# Side-chain swaps in a minibinder against plu2503

The target was the UPF0225 protein plu2503 from *Photorhabdus laumondii* subsp. *laumondii*.

Target sequence: MTELCPCGSGIDFADCCSPYLQNIKFAQTAESLMRSRYSAYVKHNADYLITSWHPDCQAEKWRLDIEQSFIVTQWLGLNVITTEKGENDNEAYVEFSACFLDQKSQDKQLIHERSRFLRIDQHWYYIDGVKPIDGIKPQIGRNSPCPCGSGKKYKKCCG

Starting binder sequence: QNMTVITRETAIKAKKEIKKYLDKGSERYKVFMELRKKGKSLSTFMILKLAERLREREERERREREERQ

Backbone model:
Amino acid sequence: MTELCPCGSGIDFADCCSPYLQNIKFAQTAESLMRSRYSAYVKHNADYLITSWHPDCQAEKWRLDIEQSFIVTQWLGLNVITTEKGENDNEAYVEFSACFLDQKSQDKQLIHERSRFLRIDQHWYYIDGVKPIDGIKPQIGRNSPCPCGSGKKYKKCCG
Amino acid sequence: QNMTVITRETAIKAKKEIKKYLDKGSERYKVFMELRKKGKSLSTFMILKLAERLREREERERREREERQ
């Protein structure tokens, strides 16, 4: 099967996020972990989401909520905005926007988050969302690429 | 086709609502409160979706109790 990866990298899923979701490879950067977690939401892979959350988050306690979210969301795209090194090589930040369709209301929703990642024993973990750079809402131009990752202009897609 | 933007401000509101709807004494409530003490949380998206679902569940259960009376 030759589908593009849902994470928006432009690479086939089999060569991008799939090996991470199958635990064949482990993400070597915060960005690759973030992209693989997005793909896990698209593919309804709760196990990958739970094991890639920082242990302090005790994500297993939220498994049913995570799985229920798969039923009510249809992911439309991911746009990685920037990545930043933290205080050392074992801390990093990824700022992104992701768009989904709420299956119940049919409303489109855009998440804009600056996510913090920590590396422990050679493995990256997602820990939480932190304040976006400058603490300002994303500014989406009408002619800009749509944050959903469709490749269409914002005004012709989600705007 | 308006798009709702979920930001840090929206997440703060949702975090307060999640606490309101979690069963005190439950494991999820304990985990939520421990994360708050450390200044951590689940993702913004999960908090908002959880809050909406918990609120919907509570409204449904309230209606069912009222119908039995």
């Amino acid at each position: 099967m030759t589908e593009l990866c849902p994470c928006g990298s432009g690479i086939d899923f089999a060569d991008c996020c799939s090996p991470y979701l199958q635990n064949i490879k482990f993400a070597q950067t915060a960005e690759s972990l973030m992209r693989s977690r997005y793909s896990a939401y698209v593919k309804h892979n709760a196990d990958y989401l739970i094991t890639s959350w920082h242990p302090d988050c005790q994500a297993e306690k939220w498994r049913l909520d995570i799985e229920q979210s798969f039923i009510v969301t249809q992911w439309l795209g991911l746009n990685v905005i920037t990545t930043e090194k933290g205080e050392n090589d074992n801390e990093a930040y990824v700022e992104f926007s992701a768009c989904f369709l709420d299956q119940k209301s049919q409303d489109k929703q855009l998440i804009h988050e600056r996510s913090r990642f920590l590396r422990i024993d050679q493995h990256w973990y997602y820990i939480d969302g932190v304040k976006p750079i400058d603490g300002i809402k994303p500014q989406i131009g009408r002619n800009s690429p749509c944050p959903c990752g469709s490749g269409k202009k914002y005004k012709k897609c989600c705007g | 086709q308006n798009m709702t933007v979920i930001t840090r401000e929206t997440a703060i509101k949702a975090k307060k609502e999640i606490k309101k709807y979690l069963d005190k004494g439950s494991e999820r409530y304990k985990v939520f409160m421990e994360l708050r003490k450390k200044g951590k949380s689940l993702s913004t998206f999960m908090i908002l979706k959880l809050a909406e679902r918990l609120r919907e569940r509570e409204e449904r259960e309230r209606r069912e109790r009222e119908e039995r009376q």

All structures and outcomes described here were predicted by a model, and none was measured experimentally.

## Binder helices 2 and 3

The K19E+R28E+R53K variant was predicted to be strongly detrimental relative to the starting design, which remained the reference (the best design so far). Binder Arg28 in helix 2 and Arg53 in helix 3 had both formed salt bridges with target Asp65, whereas binder Lys19 in helix 1 had no consistent partner. The variant could not be placed reliably. Reversing the charge at position 28 may have turned attraction to that aspartate into repulsion.

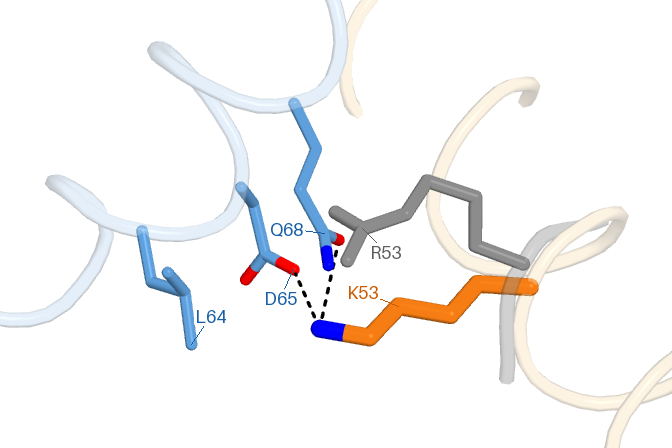
The R53K swap with target Leu64, Asp65 and Gln68, showing the old side chain in gray, the new one in orange and target residues in blue. These views use one predicted model apiece and draw its polar contacts as dashes; only those that persist from model to model count as bonds in the text.

The V31N+M46E variant looked like a large step backward in the predictions. Binder Val31 in helix 2 had rested against target Gln58, Lys61 and Trp62, and binder Met46 in helix 3 against target Trp53 and Ile66. No dependable binding mode emerged. Burying a carboxylate among nonpolar side chains was a plausible cost, although the asparagine could also have contributed.

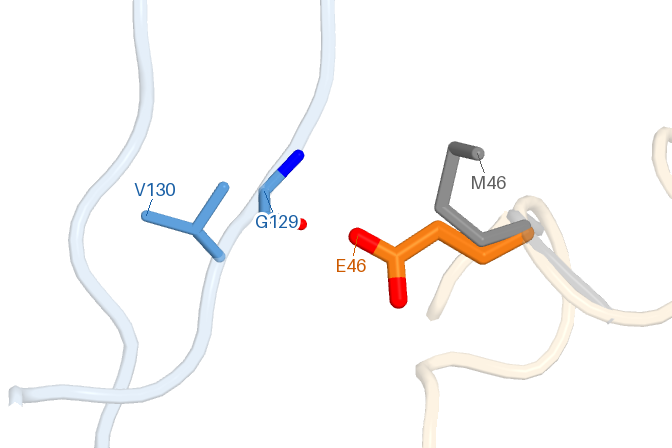
The M46E swap with target Gly129 and Val130, the old binder superimposed on the new pose.

With V31T+M46Y in place, the target was predicted to be engaged better than by the reference, and both swaps were carried forward. Binder Thr31, similar in shape to valine, retained target Gln58 and Trp62. Binder Tyr46 lay against target Trp62, Asp65 and Ile66 and hydrogen-bonded to the aspartate. Elsewhere, binder Met3 gained contact with target Tyr154. Neither swap could be credited alone.

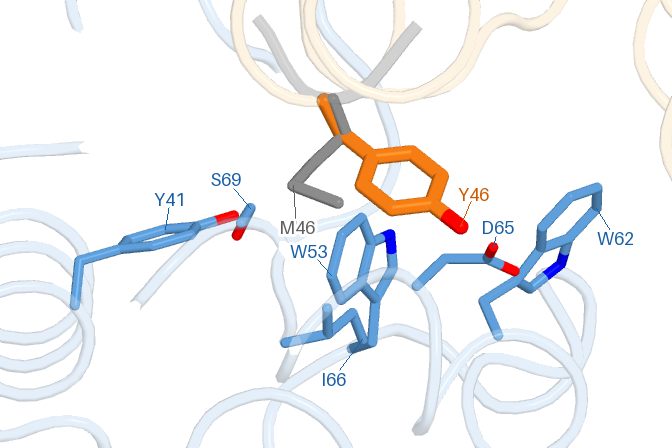
The M46Y swap among target Trp53, Trp62, Asp65 and Ile66.

For T4F+R28Y+R53Y, the computed verdict was strongly detrimental. Binder Thr4, in the strand, had paired through its backbone with target Lys108 and Leu110, and the two arginines had supplied salt bridges to target Asp65. The new complex was too uncertain to interpret, but neutral tyrosines could not have reproduced those charge pairs.

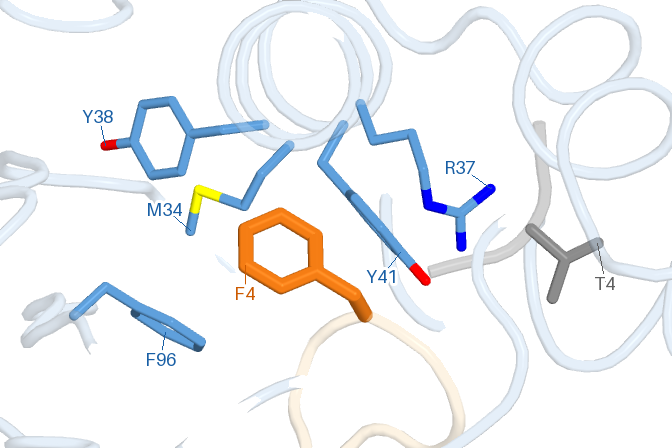
The T4F swap with target Met34, Arg37, Tyr38, Tyr41 and Phe96, the old binder superimposed on the new pose.

## Binder helix 3 and the preceding loop

The K40R+F45Y+R53F variant looked like an improvement in the model and became the reference. In the loop, binder Arg40 formed a salt bridge with target Asp56, despite approaching the positive target Arg116. In helix 3, binder Tyr45 kept the phenylalanine's pocket, which included target Tyr41, Trp75, Phe100 and Ile111, and added hydrogen bonds to target Thr73 and the Ser69 backbone. An aromatic pocket with a polar edge plausibly suited tyrosine. Binder Phe53 gave up the salt bridge to target Asp65 and lay along Gln68, Ser69 and Val72. The three contributions were not separated.

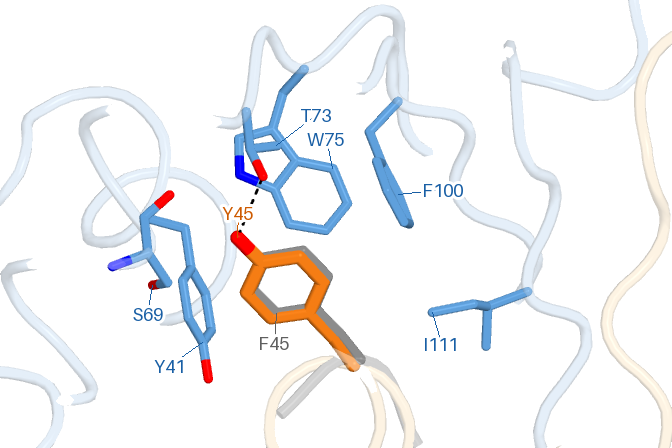
The F45Y swap among target Tyr41, Ser69, Thr73, Trp75, Phe100 and Ile111.

With L35R+K38Y+L42Y in place, predicted engagement was about equal to that of the reference, which was retained. In helix 2, binder Arg35 lost the leucine's contact with target Cys57, while binder Tyr38 reached target His54, Leu118 and Ile127. Binder Tyr42 in the loop met target Trp62, as leucine had. Gains may have been offset by losses, which included the hydrogen bond from binder Tyr46 to target Asp65.

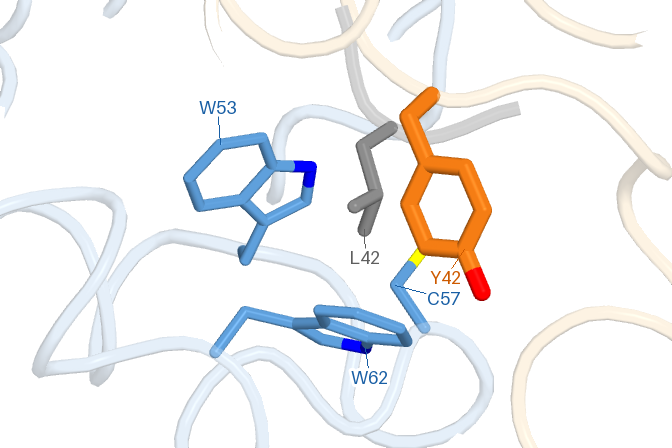
The L42Y swap beside target Trp53, Cys57 and Trp62.

## The binder's N-terminus and helical contacts

The M3W+E9H variant was predicted to be detrimental. In the N-terminal loop, binder Trp3 gained target Leu76 and a hydrogen bond to Tyr154, but lost the methionine's contacts with target Leu110 and Cys158. Binder His9 in helix 1 acquired a backbone hydrogen bond to target Asp134. Farther away, binder Tyr46 lost its hydrogen bond to target Asp65, and binder Leu50 its contact there, suggesting a shift in overall fit.

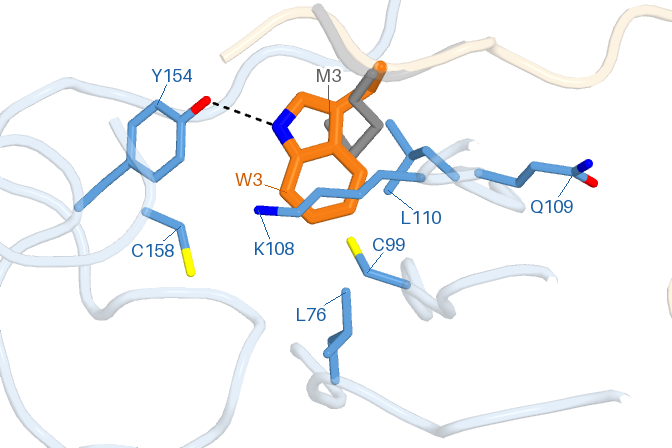
The M3W swap with target Leu76, Cys99, Leu110, Tyr154 and Cys158.

The S41G+F53K variant looked like a major setback in the predictions, with no trustworthy placement on the target. Binder Ser41 in the loop had only grazed target Ile127 and Asp128, whereas binder Phe53 had covered target Gln68, Ser69 and Val72. Glycine may have loosened the loop, and lysine may have been a poor substitute for the flat ring.

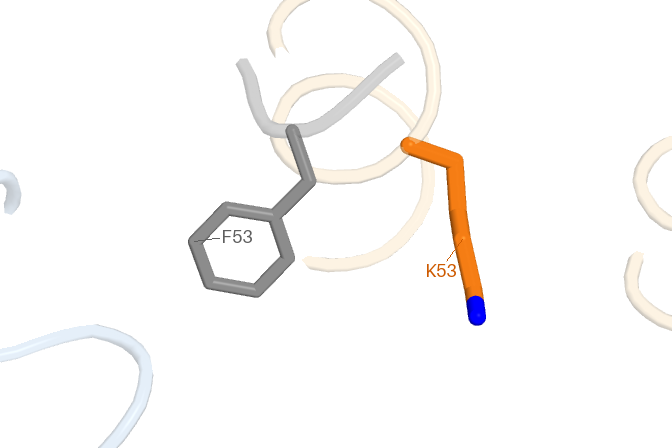
The F53K swap, with the old binder superimposed on the new pose and no target residue near enough to draw.

With A14G+Y46M in place, the target was predicted to be engaged far better than by the reference, and this variant replaced it. Binder position 14, in helix 1, had no persistent target contact before or after. The restored binder Met46 touched target Asp65 and Ile66, without the tyrosine's hydrogen bond or its contact with target Trp62. These contacts did not explain the gain, but the result cautioned against attributing the earlier V31T+M46Y improvement to tyrosine.

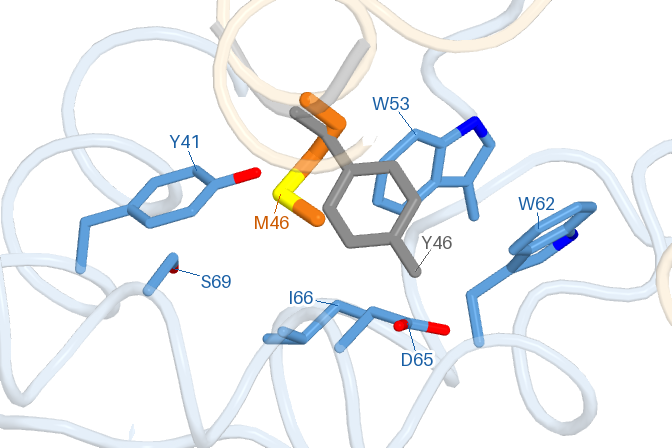
The Y46M swap among target Trp53, Trp62, Asp65 and Ile66.

## The loop between binder helices 2 and 3

The modelled effect of T31E+L42P was strongly detrimental. Binder Thr31 and Leu42 had both contacted target Trp62, with the threonine also meeting target Gln58 and Lys61. The variant's position was unresolved. Proline may have distorted the loop, and glutamate may have been poorly accommodated beside the indole ring.

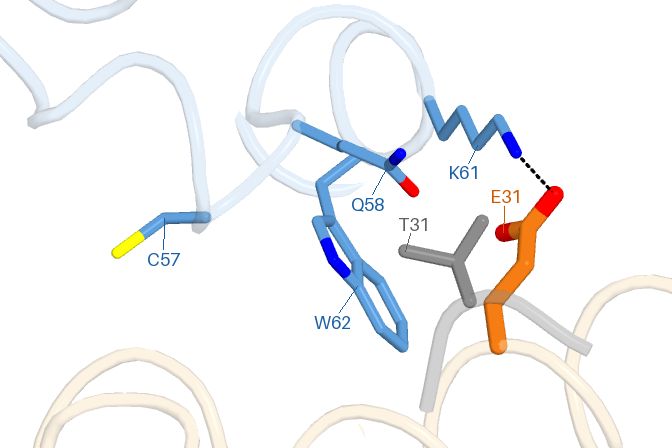
The T31E swap with target Cys57, Gln58, Lys61 and Trp62.

The R40Y+S43Q variant looked like a large step backward in the model, which gave no reliable complex. Binder Arg40 had paired with target Asp56, and binder Ser43 had sat against target Tyr126. Loss of the positive charge, crowding at the serine's position, or both could have been responsible.

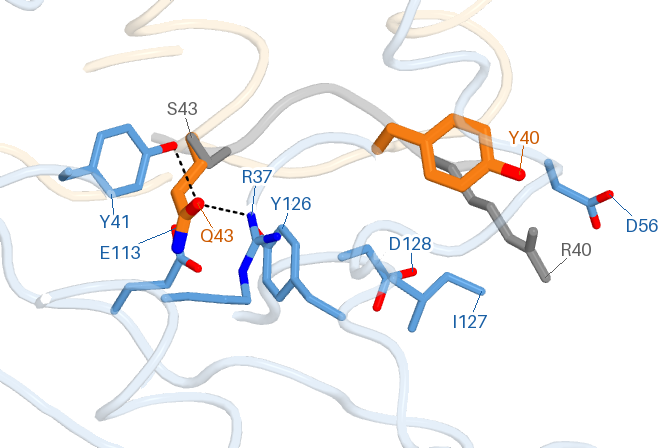
The S43Q and R40Y swaps with target Asp56, Glu113, Tyr126, Ile127 and Asp128.

With K38R+S43Y in place, predicted engagement was far worse than for the reference, and the binding mode was again uncertain. Binder Lys38 had made only marginal contact with target Asp56, and arginine preserved its charge. The much larger side chain at binder position 43, beside target Tyr126, was therefore the likelier cause, although it was not tested alone.

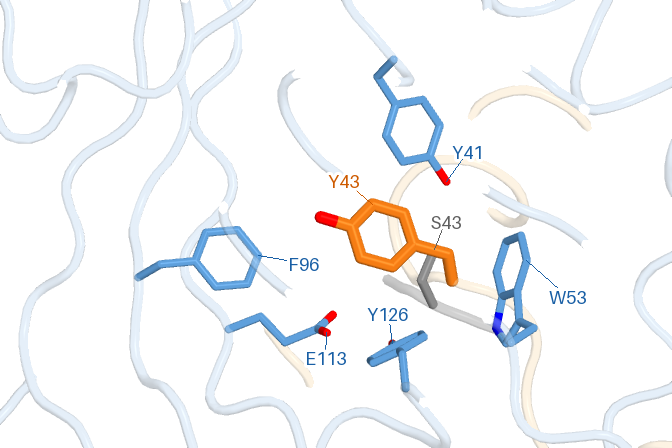
The S43Y swap with target Tyr41, Trp53, Phe96, Glu113 and Tyr126.

For L42W+F53H, the computed verdict was strongly detrimental. Binder Trp42 still met target Trp62, but binder His53 held none of the phenylalanine's contacts with target Gln68, Ser69 and Val72. The backbone hydrogen bonds from binder Met3 to target Tyr154 and from binder Thr4 to target Lys108 also disappeared. The smaller, more polar histidine may have covered its patch poorly, or the bulky tryptophan may have displaced the binder.

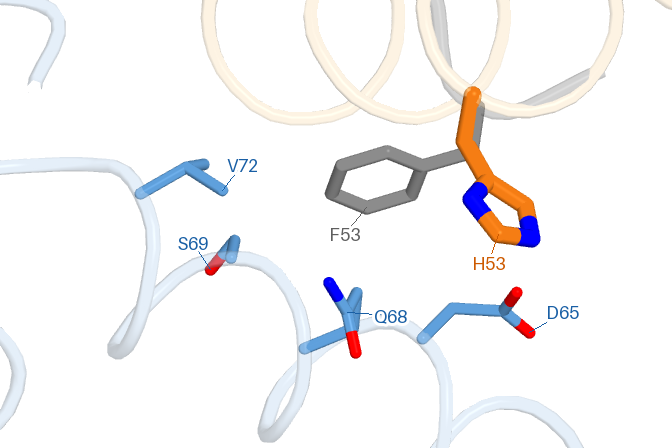
The F53H swap with target Asp65, Gln68, Ser69 and Val72.

## The binder's N-terminal segment and central contacts

The M3E+Y45H+M46F variant looked like a major predicted loss. Of the methionine's target partners, which had included Cys99, Leu110 and Cys158, binder Glu3 kept only Tyr154. Binder His45 still hydrogen-bonded to target Thr73 but lost Tyr41 and Ser69, while binder Phe46 added target Trp62. Reduced packing at positions 3 and 45 probably outweighed any benefit from that addition.

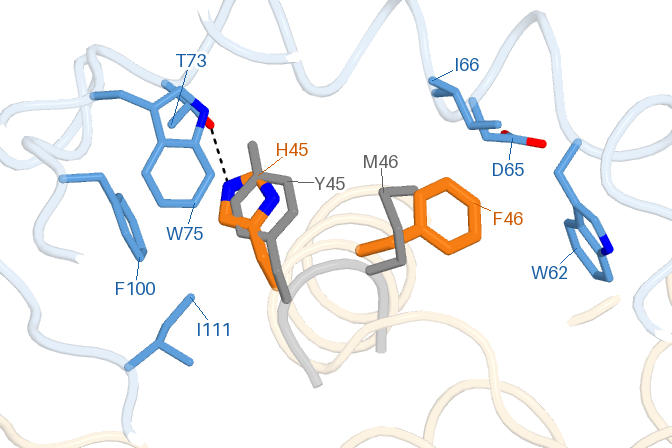
The Y45H and M46F swaps with target Trp62, Ile66, Thr73, Trp75 and Phe100.

With M3I+M46L in place, the target was predicted to be engaged about as well as by the reference, so neither swap was kept. Binder Ile3 preserved most of the methionine's contacts, exchanging target Cys158 for Ile140. Binder Leu46 retained target Asp65 and Ile66 and added Trp62. Both sites appeared to tolerate an aliphatic side chain of similar size.

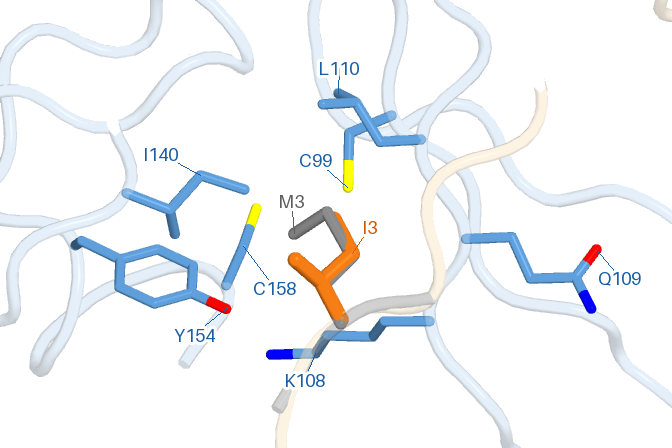
The M3I swap with target Cys99, Leu110, Ile140, Tyr154 and Cys158.

The I6T+R8I variant was predicted to be of little consequence, and the reference stood. Binder Thr6 kept the strand's backbone hydrogen bonds to target Leu110 and His112 and its contact with Ile111. In helix 1, binder Ile8 touched target Pro132, where arginine had touched Val130. Main-chain pairing may explain the tolerance at position 6, although the nearby bond between binder Thr4 and target Lys108 was lost.

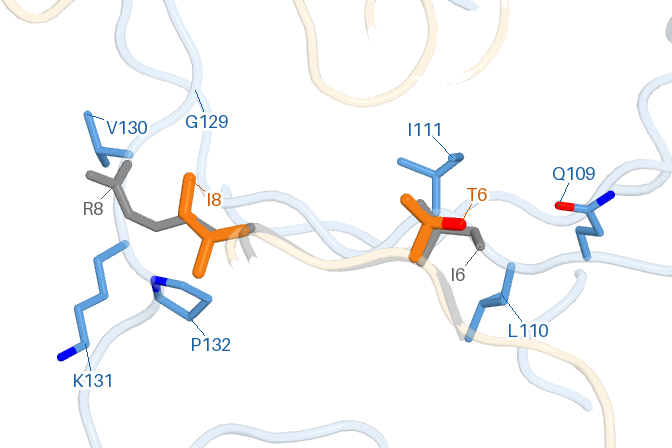
The I6T and R8I swaps with target Leu110, Ile111, Val130 and Pro132.

The M3W+S43I variant looked like a step backward in the predictions. Binder Trp3 added target Ile140 and Pro147, and binder Ile43 added target Trp53 and a backbone hydrogen bond to Tyr126. However, binder Arg40 lost its salt bridge to target Asp56, and binder Leu22 lost target Trp62. As in the earlier M3W variant, new local contacts came with losses elsewhere, perhaps because the extra bulk altered how the binder sat.

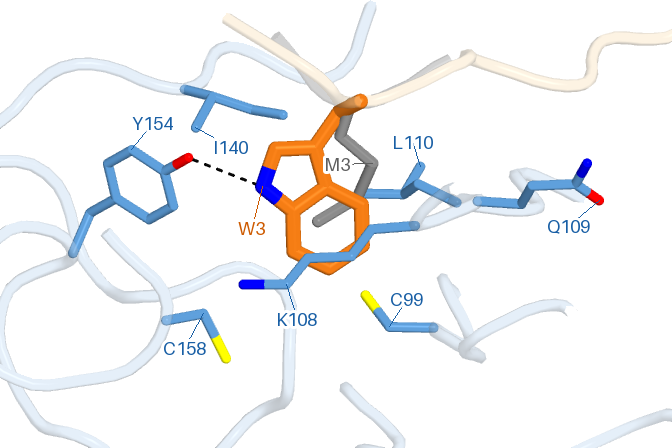
The M3W swap with target Cys99, Leu110, Ile140, Tyr154 and Cys158.

With Q1T+R28L+E34R in place, predicted engagement was far worse than for the reference, and no credible arrangement was found. Binder Gln1 had only brushed the target's C-terminal region. In helix 2, binder Glu34 had hydrogen-bonded to target Gln58, and binder Arg28 had spanned target Trp62 and Asp65. The helix swaps were the likelier cause, consistent with the other variants lacking Arg28.

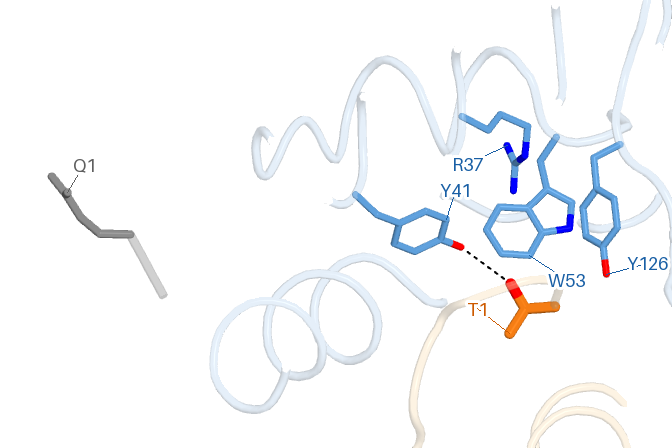
The Q1T swap with target Arg37, Tyr41, Trp53 and Tyr126, the old binder superimposed on the new pose.

## The whole interface

The best design overall carried A14G+V31T+K40R+F45Y+R53F, with position 46 returned to methionine. It was predicted to be far better than the starting design, and its interface was modelled with confidence.

Final binder sequence: QNMTVITRETAIKGKKEIKKYLDKGSERYKTFMELRKKGRSLSTYMILKLAEFLREREERERREREERQ

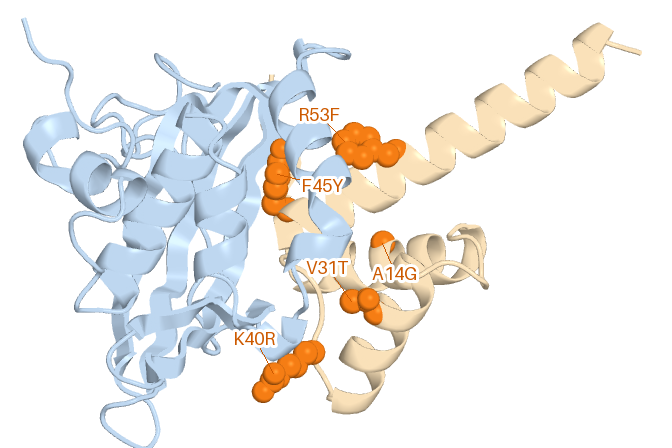
The final complex, with the target in pale blue, the binder in pale orange and side chains that differ from the start as orange spheres.

In binder helix 3, the predictions favored tyrosine at position 45, filling the target's aromatic pocket and hydrogen-bonding to its Ser69 and Thr73. They also favored phenylalanine at 53 against target Gln68, Ser69 and Val72, and a medium-sized nonpolar residue, methionine or leucine, at 46 beside target Ile66. Binder Thr44, Lys49 and Glu56 made polar contacts with target Glu113, Asp102 and Lys104, respectively, but were never varied.

Around target Trp62, the favored binder had arginine at 28 to pair with target Asp65, a compact uncharged residue at 31, and leucine at 42, where tyrosine was also tolerated. Its loop placed arginine at 40 near target Asp56 and a small serine at 43 against target Tyr126. Its N-terminus offered methionine or isoleucine at 3, followed by a strand paired with the target backbone from Lys108 to His112.

Because swaps were always combined, these preferences were inferences. The predictions favored designs that avoided replacing binder Arg28, enlarging Ser43, or introducing glutamate at 3, 31 or 46, tryptophan at 3, proline or tryptophan at 42, histidine at 45, or lysine or histidine at 53.